# Side-chain choices in a minibinder for purine nucleoside phosphorylase

The target was purine nucleoside phosphorylase from Alteromonas.

Target sequence: MSSAERFIIPECFPDNVVAYTSTRCGGVSDKFLVDSSAQEGKATQSKSAQAKTTQAKTAQENSGAKDYLGLNIGAHVGDDIISVRENRARLPHSEKITWLEQVHGNTIATLPTLSVEADASFSSRPEHFCAVMTADCVPVLISDNRGKEVAAIHAGWKGLEATIIADAVTHFSTDPSQLIAWVGPAICGQCYEVNEALANKFSYYKNCVTPKKQAGKYLLDLPQIANQQLTHLGIKHVEQSHYCTYCRSDLFYSHRKATHSNFEATGRIVSVIGKR

Starting minibinder: MEYSAEELAEILQEYARELGENLTFYVEDNKLYFYDEKEGEDYKIPEMPLAMFGKRYMAWVKRGNRTEEERREFIESTIKMIKEMGEKKDKRR

Structure prediction before any mutation:
Amino acid sequence: MSSAERFIIPECFPDNVVAYTSTRCGGVSDKFLVDSSAQEGKATQSKSAQAKTTQAKTAQENSGAKDYLGLNIGAHVGDDIISVRENRARLPHSEKITWLEQVHGNTIATLPTLSVEADASFSSRPEHFCAVMTADCVPVLISDNRGKEVAAIHAGWKGLEATIIADAVTHFSTDPSQLIAWVGPAICGQCYEVNEALANKFSYYKNCVTPKKQAGKYLLDLPQIANQQLTHLGIKHVEQSHYCTYCRSDLFYSHRKATHSNFEATGRIVSVIGKR
Amino acid sequence: MEYSAEELAEILQEYARELGENLTFYVEDNKLYFYDEKEGEDYKIPEMPLAMFGKRYMAWVKRGNRTEEERREFIESTIKMIKEMGEKKDKRR
């Protein structure tokens, strides 16, 4: 099997703009498994139904485990820091990346900065690349059509509600009609189940909330909400990757997928944008 | 710098008047609404779209140096978005 790193490359930005989203492929991070020798009562089980028992107990077998397998770049999620540093070093232009301390707020860091507590960054400098980390939340990359200014935005539902995309767009000196935005890999509107209270916060976005058969449960399309916020701000050129981080757990870390599989923690992918 | 609901209502009212739109903007309990005279219906402008408009408007003013065509496009797109995002007011009130 190939263990090479893989990257999702948006094609919409000018040639002088570097942009990508990492995947979990490659890298050196591992799973942190629960020690089965500490689980009394499981060591003596019969092997007579091993295949069916294993499949039926997959989520229960993960209880207490952590899944960072691959190219985890998140230093704050409990992975081995030596592995994270190695993984980060494998990223294109890794020496130019400013890593944020994301808190699901709406602060925009203008690079260069000593203050990295933010959920988005903006740069007009070739020496400083914008980057945001995600595991289901929506990454948004923005450039003007000449590649003079760039931004990266971490847009979870809290950031979308707090209008972080509007804050980032207002940092650009270029009119929004001359901006290009790319919505990167995130949990899609077919997978992101939410309760009625959360769904109601976004009910006025066209075709972004779908009731499920189960009463009180809804599907919420965060990538499309981000798309509509971008167009409502006057951006005419908006593209989406259309990758679902939940469905493609072979390519991405998904917090929702990890939770459904009873993992206690999982890794992060990064979306990066900078000018040459 | 953020704008109050009253300030945004005044801006939107002037834009509607300039476009010949039959909309009346008003504030109740620090929330912004509009009455659409053609439909005979009241709408609430949700807080999130209103905050986004306020931020977009602040950036618009700061940039300056507009052609008349650019100004008209901003006004038209603003009113279009507000009408699209409006939610019918609760009729039980």

All structures and binding effects described here were predicted by a model, and experiments might show something different.

## The methionines beside target Tyr204 and Tyr205

The first candidate put glutamine in place of both Met48 and Met85 of the binder. Met48, in helix 2, had lain against the target's Glu161, Phe202, Tyr204 and Tyr205, while Met85, in helix 3, had met the same tyrosines and His232. The pair was predicted to be severely deleterious relative to the parent, meaning the best design so far. The model could not place this binder with confidence. Glutamine's polar amide probably suited the aromatic patch less well than methionine's hydrophobic tip.

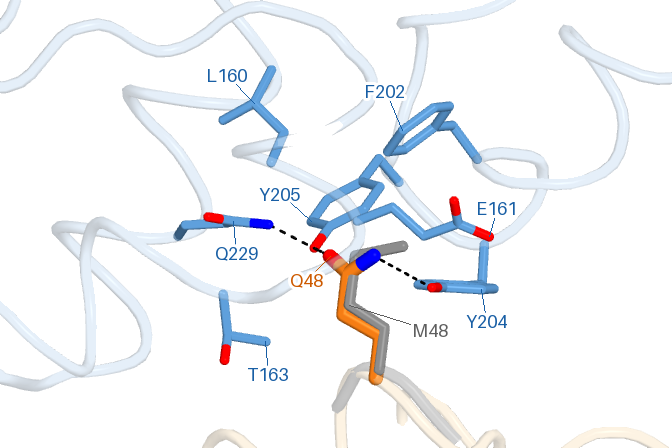
Glutamine (orange) in place of binder Met48 (gray), with target residues including Glu161, Phe202, Tyr204 and Tyr205 in blue. In every panel, a dashed line is a polar contact in that particular model; the text counts only contacts that most of the models share.

## Helix 2 and the target surface from Thr163 to Asp175

The next candidate had glutamate in place of Pro49, histidine in place of Lys55, lysine in place of Glu84 and leucine in place of Glu87. On the target, Pro49 and the loop residue Glu87 had touched Tyr204, and Glu84 had grazed His232. Lys55 had hydrogen-bonded to Thr163, rested on Ala166 and formed a salt bridge with Asp167.

This candidate ranked far lower. His55 hydrogen-bonded to target Asp167 but lacked the salt bridge and the bond to Thr163, and binder Arg56 and Met85 also lost contacts. Histidine, shorter and mostly uncharged, may have been a poor stand-in for lysine. New hydrogen bonds from Glu49 to target Tyr205 and His232 evidently did not compensate.

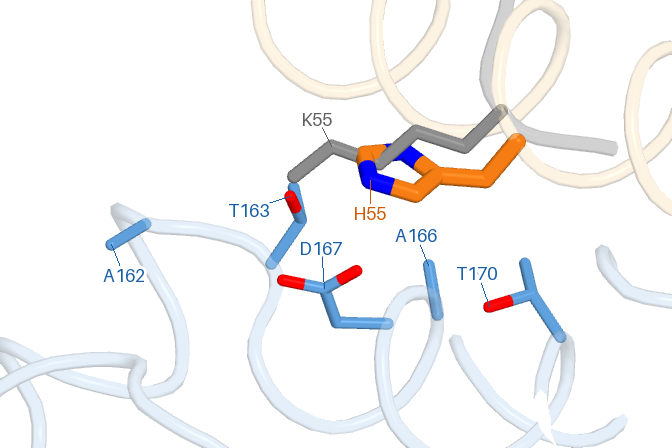
Histidine in place of binder Lys55, near target Thr163, Ala166, Asp167 and Thr170.

Lysine in place of Arg63 was then combined with arginine in place of Glu84. Arg63 had formed a salt bridge with Asp175 in a target loop, whereas Glu84 had only brushed target His232. By the model, the result was much less likely to bind, and no reliable complex emerged. Since lysine preserved the charge, the reach or shape of Arg63 may have mattered, although the charge reversal at position 84 could also have been responsible.

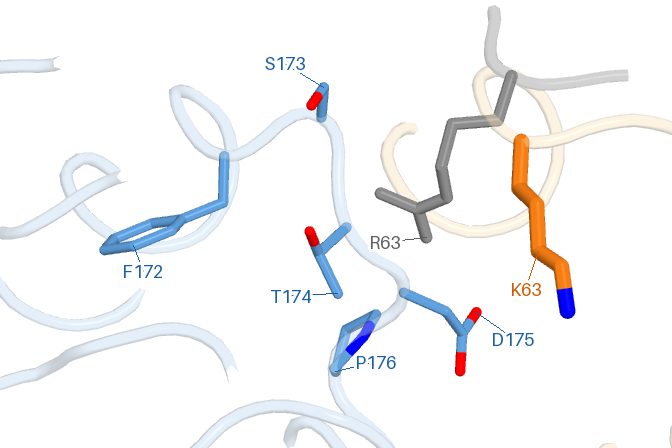
Lysine in place of binder Arg63, beside target residues Phe172 through Pro176.

Another candidate carried glutamine in place of Met52 and leucine in place of Arg63. Met52 had nestled among target Thr163, Gln229 and Leu233, and Arg63 had paired with Asp175. The combination was predicted to be highly damaging and gave no dependable binding arrangement. Plausibly both substitutions were mismatched, one bringing an amide to a partly hydrophobic site and the other offering hydrocarbon to a carboxylate.

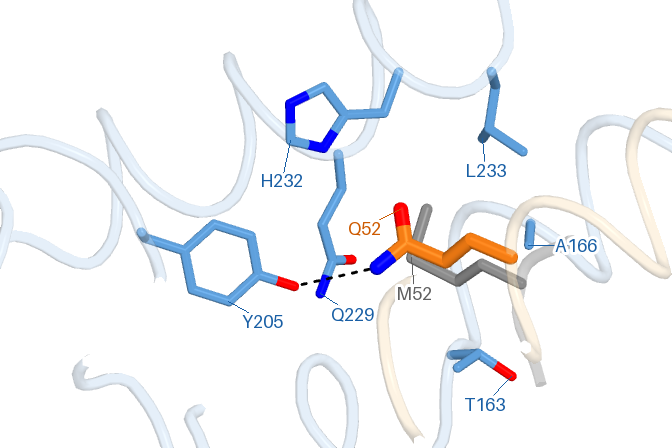
Glutamine in place of binder Met52, among target Thr163, Gln229, His232 and Leu233.

Next came glycine in place of Ala59, which had rested against target Thr170, and isoleucine in place of Lys88, a loop residue without a lasting target contact. This candidate outperformed the starting design in silico and became the parent. Gly59 scarcely reached Thr170, and Ile88 found no regular partner. Elsewhere, however, binder Lys55 gained a hydrogen bond to the backbone of target Ala162, and binder Arg63 settled against target Ser173 and Pro176. Removing a methyl group may have let helix 2 sit differently, but neither substitution was tested alone.

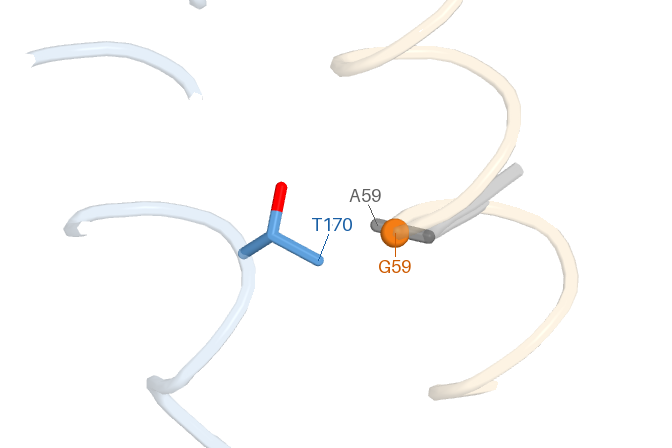
Glycine in place of binder Ala59, opposite target Thr170.

The new parent received glutamine in place of both Met52 and Lys55, valine in place of Gly59 and lysine in place of Met85. On the target, Met52 had occupied the site by Leu233, Lys55 had bonded to Ala162, Thr163 and Asp167, Gly59 had skimmed Thr170, and Met85 had met the tyrosines and His232. The candidate ranked much lower, and its position on the target was uncertain. Giving up hydrophobic packing and a salt bridge together was a likely cause, and valine may have added crowding.

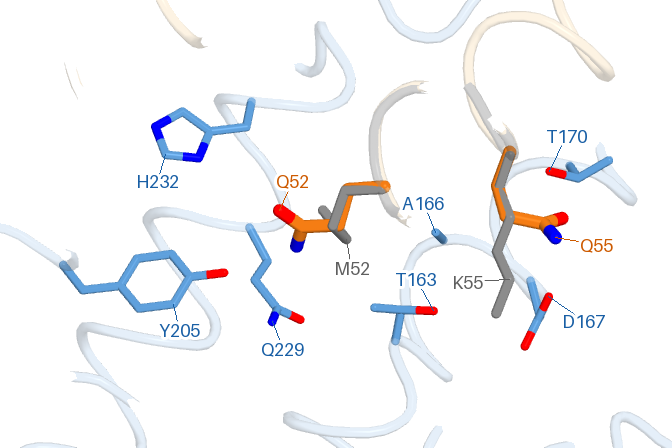
Glutamine in place of binder Lys55 and Met52, overlaid on the parent's pose near target Thr163, Asp167, Gln229 and His232.

## The region around target Tyr204 and His232

The following candidate had threonine in place of Pro49, phenylalanine in place of Met52, leucine in place of Lys62 and alanine in place of Glu87. Pro49 had leaned on target Tyr204, and Met52 on Thr163, Gln229 and Leu233. Lys62 had lightly touched target Thr170, as Glu87 had Ser203 and Tyr204.

The set was predicted to be strongly deleterious. Phe52 additionally reached target Ala166 and His232, and binder Arg66 gained a salt bridge to Asp175. However, binder Thr49 and Met85 no longer packed against target Tyr204, nor Arg63 against Asp175. The rigid ring may have shifted the binder, or the loss of proline may have loosened the aromatic patch.

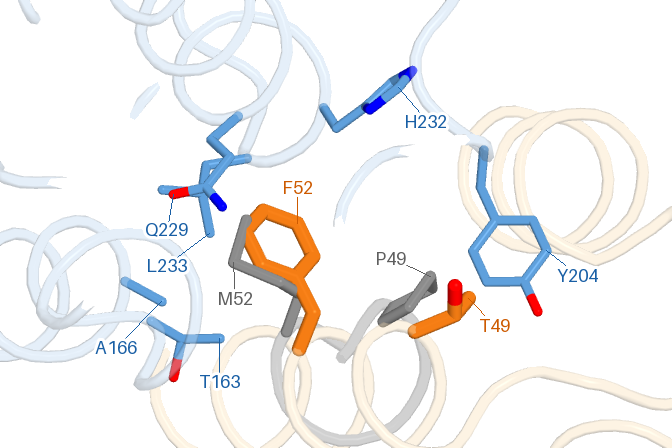
Phenylalanine in place of binder Met52 and threonine in place of Pro49, with target Thr163, Tyr204, His232 and Leu233.

Glutamine in place of both Met48 and Met85 was next joined by leucine in place of Pro49 and alanine in place of Met58. The first three positions had all contacted target Tyr204, while Met58 had just reached Thr170. This candidate underperformed the parent in silico. Leu49 kept the tyrosine contact, but Ala58 had no consistent partner and Gln85 only grazed the target. Gln48 hydrogen-bonded to target Tyr205 and the Glu161 backbone while losing Phe202, suggesting that polar bonds did not repay the lost packing.

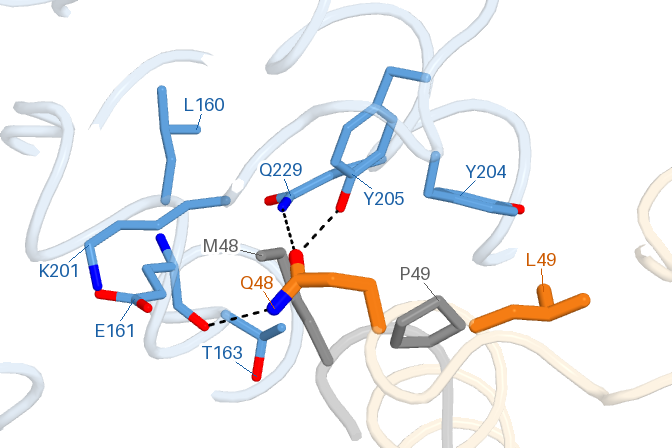
Glutamine in place of binder Met48 and leucine in place of Pro49, near target Glu161, Tyr204 and Tyr205.

A further candidate paired glutamine in place of Met48, at the target's aromatic patch, with valine in place of Ala51, which had brushed target Thr163. It was less likely to bind, by the model. Val51 remained peripheral, while Gln48 hydrogen-bonded to target Tyr205 and the backbones of Leu160 and Glu161 but again missed Phe202. With Met85 retained, position 48 seemed the likelier source of the loss.

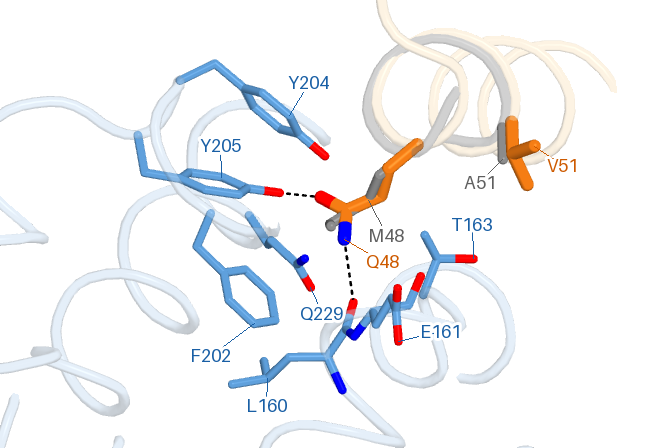
Glutamine in place of binder Met48 and valine in place of Ala51, with target Leu160, Glu161, Thr163 and Tyr205.

Glutamine in place of both Met48 and Met85, the residues against the target's tyrosines, was then tried without other substitutions on the current parent. The pair was predicted to be damaging, though less severely than on the starting design. This time a complex could be modelled. Gln48 hydrogen-bonded to target Tyr204, Tyr205 and Gln229, Gln85 made only glancing contact, and binder Arg63 lost its packing against Asp175. The aromatic patch again appeared to prefer hydrophobic partners.

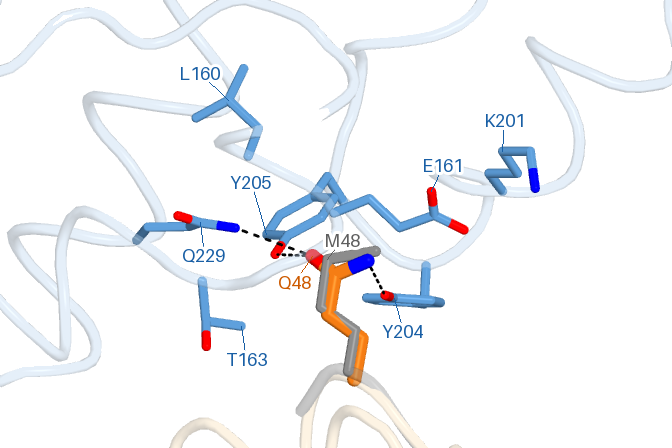
Glutamine in place of binder Met48, surrounded by target Glu161, Tyr204, Tyr205 and Gln229.

The next candidate had isoleucine in place of Pro49, asparagine in place of Ala51, and threonine in place of both Met81 and Glu84 in helix 3. On the target, Pro49 had contacted Tyr204 and Met81 His232, while Ala51 and Glu84 had skimmed Thr163 and His232, respectively. Together the substitutions were predicted to be roughly neutral, and the parent was kept. Ile49 still met Tyr204, Asn51 stayed marginal and Thr84 lost contact. Thr81 both touched and hydrogen-bonded to target His232, which binder Met52 now also reached. The set was probably tolerated because the main packing survived.

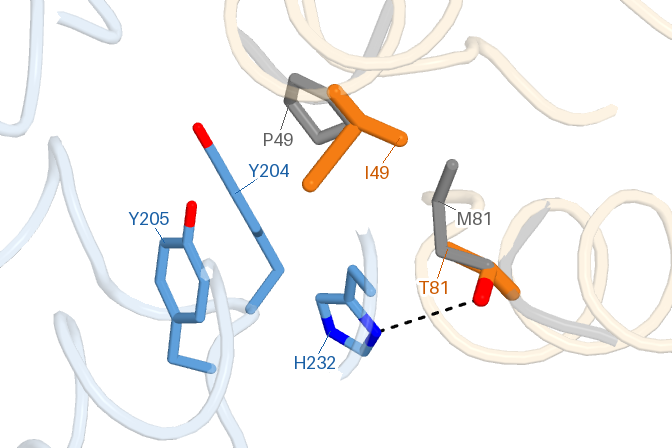
Isoleucine in place of binder Pro49 and threonine in place of Met81, beside target Tyr204, Tyr205 and His232.

## The target sites at Leu233 and Phe202

Another candidate combined tyrosine in place of Phe34, isoleucine in place of both Met52 and Glu87, and serine in place of Lys80. Met52 had sat among target Thr163, Gln229 and Leu233, and Glu87 had grazed Ser203 and Tyr204. Neither Phe34, in strand 2, nor Lys80, in helix 3, had consistently touched the target.

The combination was predicted to be beneficial and became the parent. Ile52 kept methionine's partners and added target His232, Ile87 brushed Tyr204, and Tyr34 and Ser80 stayed out of contact. Compact, hydrophobic isoleucine may have fitted where glutamine was too polar and phenylalanine too bulky. Still, no candidate isolated it, and position 52 had reached His232 before without any gain, so that contact alone did not explain the result.

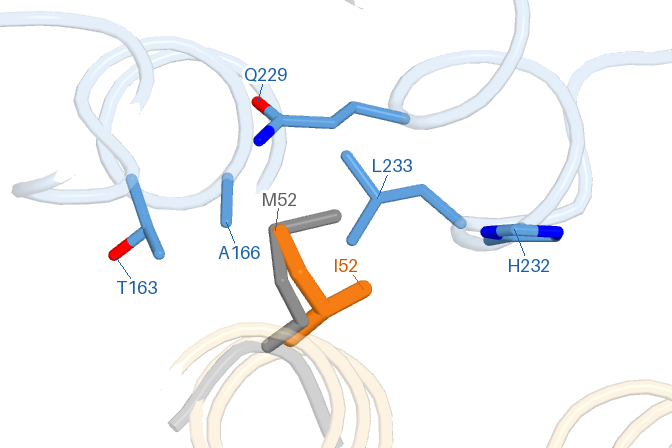
Isoleucine in place of binder Met52, among target Thr163, Gln229, His232 and Leu233.

On this parent, glutamine in place of Met48, still at the aromatic patch, accompanied asparagine in place of Arg92, a loop residue with no stable target partner. The candidate ranked lower. Asn92 remained off the interface, making this the clearest evidence about position 48. Gln48 hydrogen-bonded to the target's tyrosines and Lys201 backbone and even retained Phe202. Losing Phe202 therefore could not explain every case, and the cost of burying an amide was the more consistent inference.

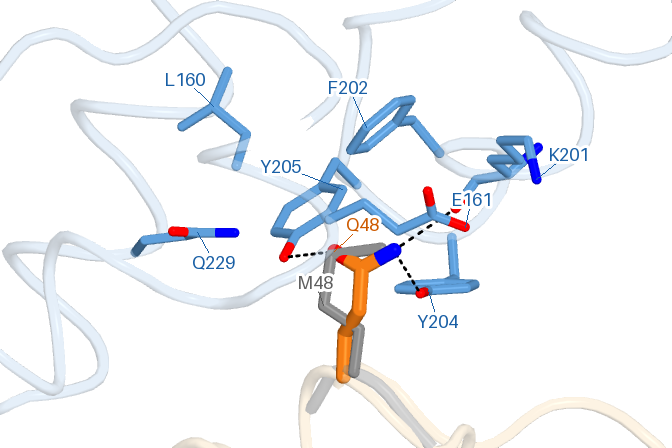
Glutamine in place of binder Met48, with target Lys201, Phe202, Tyr204 and Tyr205.

Valine in place of Pro49 was then tried with glutamate in place of Arg56, leucine in place of Met81 and phenylalanine in place of Met85. Arg56, in helix 2, had lain against target Leu233 and hydrogen-bonded to its backbone, while the others had between them covered Tyr204, Tyr205 and His232. This candidate underperformed by a wide margin in silico, with no trustworthy placement on the target. Glutamate could not donate arginine's hydrogen bond, a plausible cause, although the reshaped hydrophobic side chains may also have contributed.

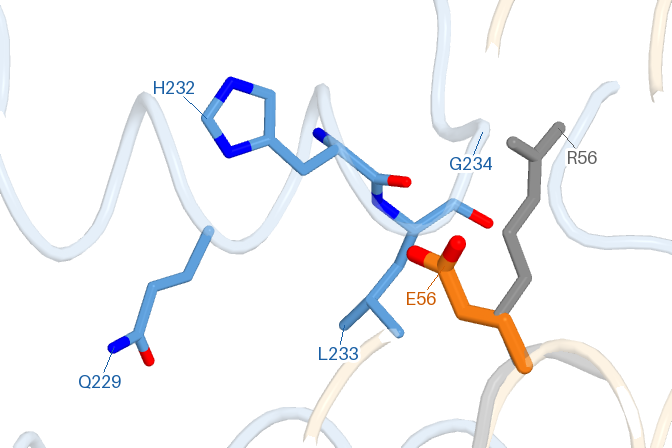
Glutamate in place of binder Arg56, overlaid on the parent's pose near target Gln229, His232, Leu233 and Gly234.

## The whole interface

The best design carried Gly59 and Ile88 together with Tyr34, Ile52, Ser80 and Ile87. It ranked far higher than the starting design, and its interface was predicted with confidence.

Best design: MEYSAEELAEILQEYARELGENLTFYVEDNKLYYYDEKEGEDYKIPEMPLAIFGKRYMGWVKRGNRTEEERREFIESTISMIKEMGIIKDKRR

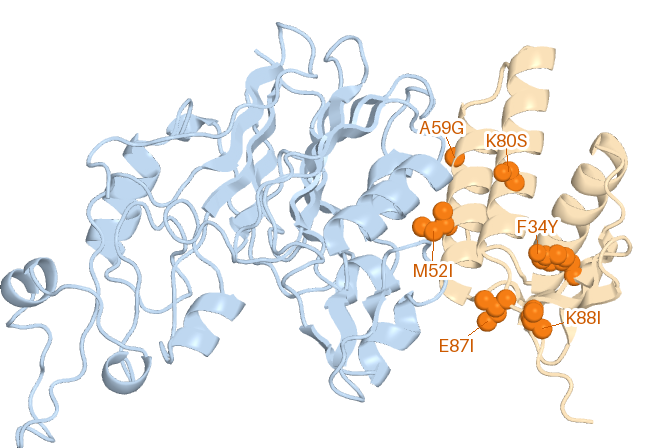
The whole complex, with the target pale blue, the binder pale orange and side chains that differ from the start as orange spheres.

The predictions favored flexible hydrophobic side chains, Met48 and Met85, against the target's Tyr204 and Tyr205, and an aliphatic residue at position 52 beside target Leu233. Along helix 2 they favored long, positively charged residues: Lys55 for target Asp167, Arg56 for the Leu233 backbone and Arg63 for Asp175. A small residue appeared to suit position 59, while positions 49, 51, 81 and 84 tolerated at least one set of alternatives.

The predictions most consistently disfavored glutamine at position 48, despite its added hydrogen bonds. Less certainly, because those substitutions came in groups, they also weighed against polar residues at positions 52 and 85, aromatic rings at either, and replacing Lys55, Arg56 or Arg63.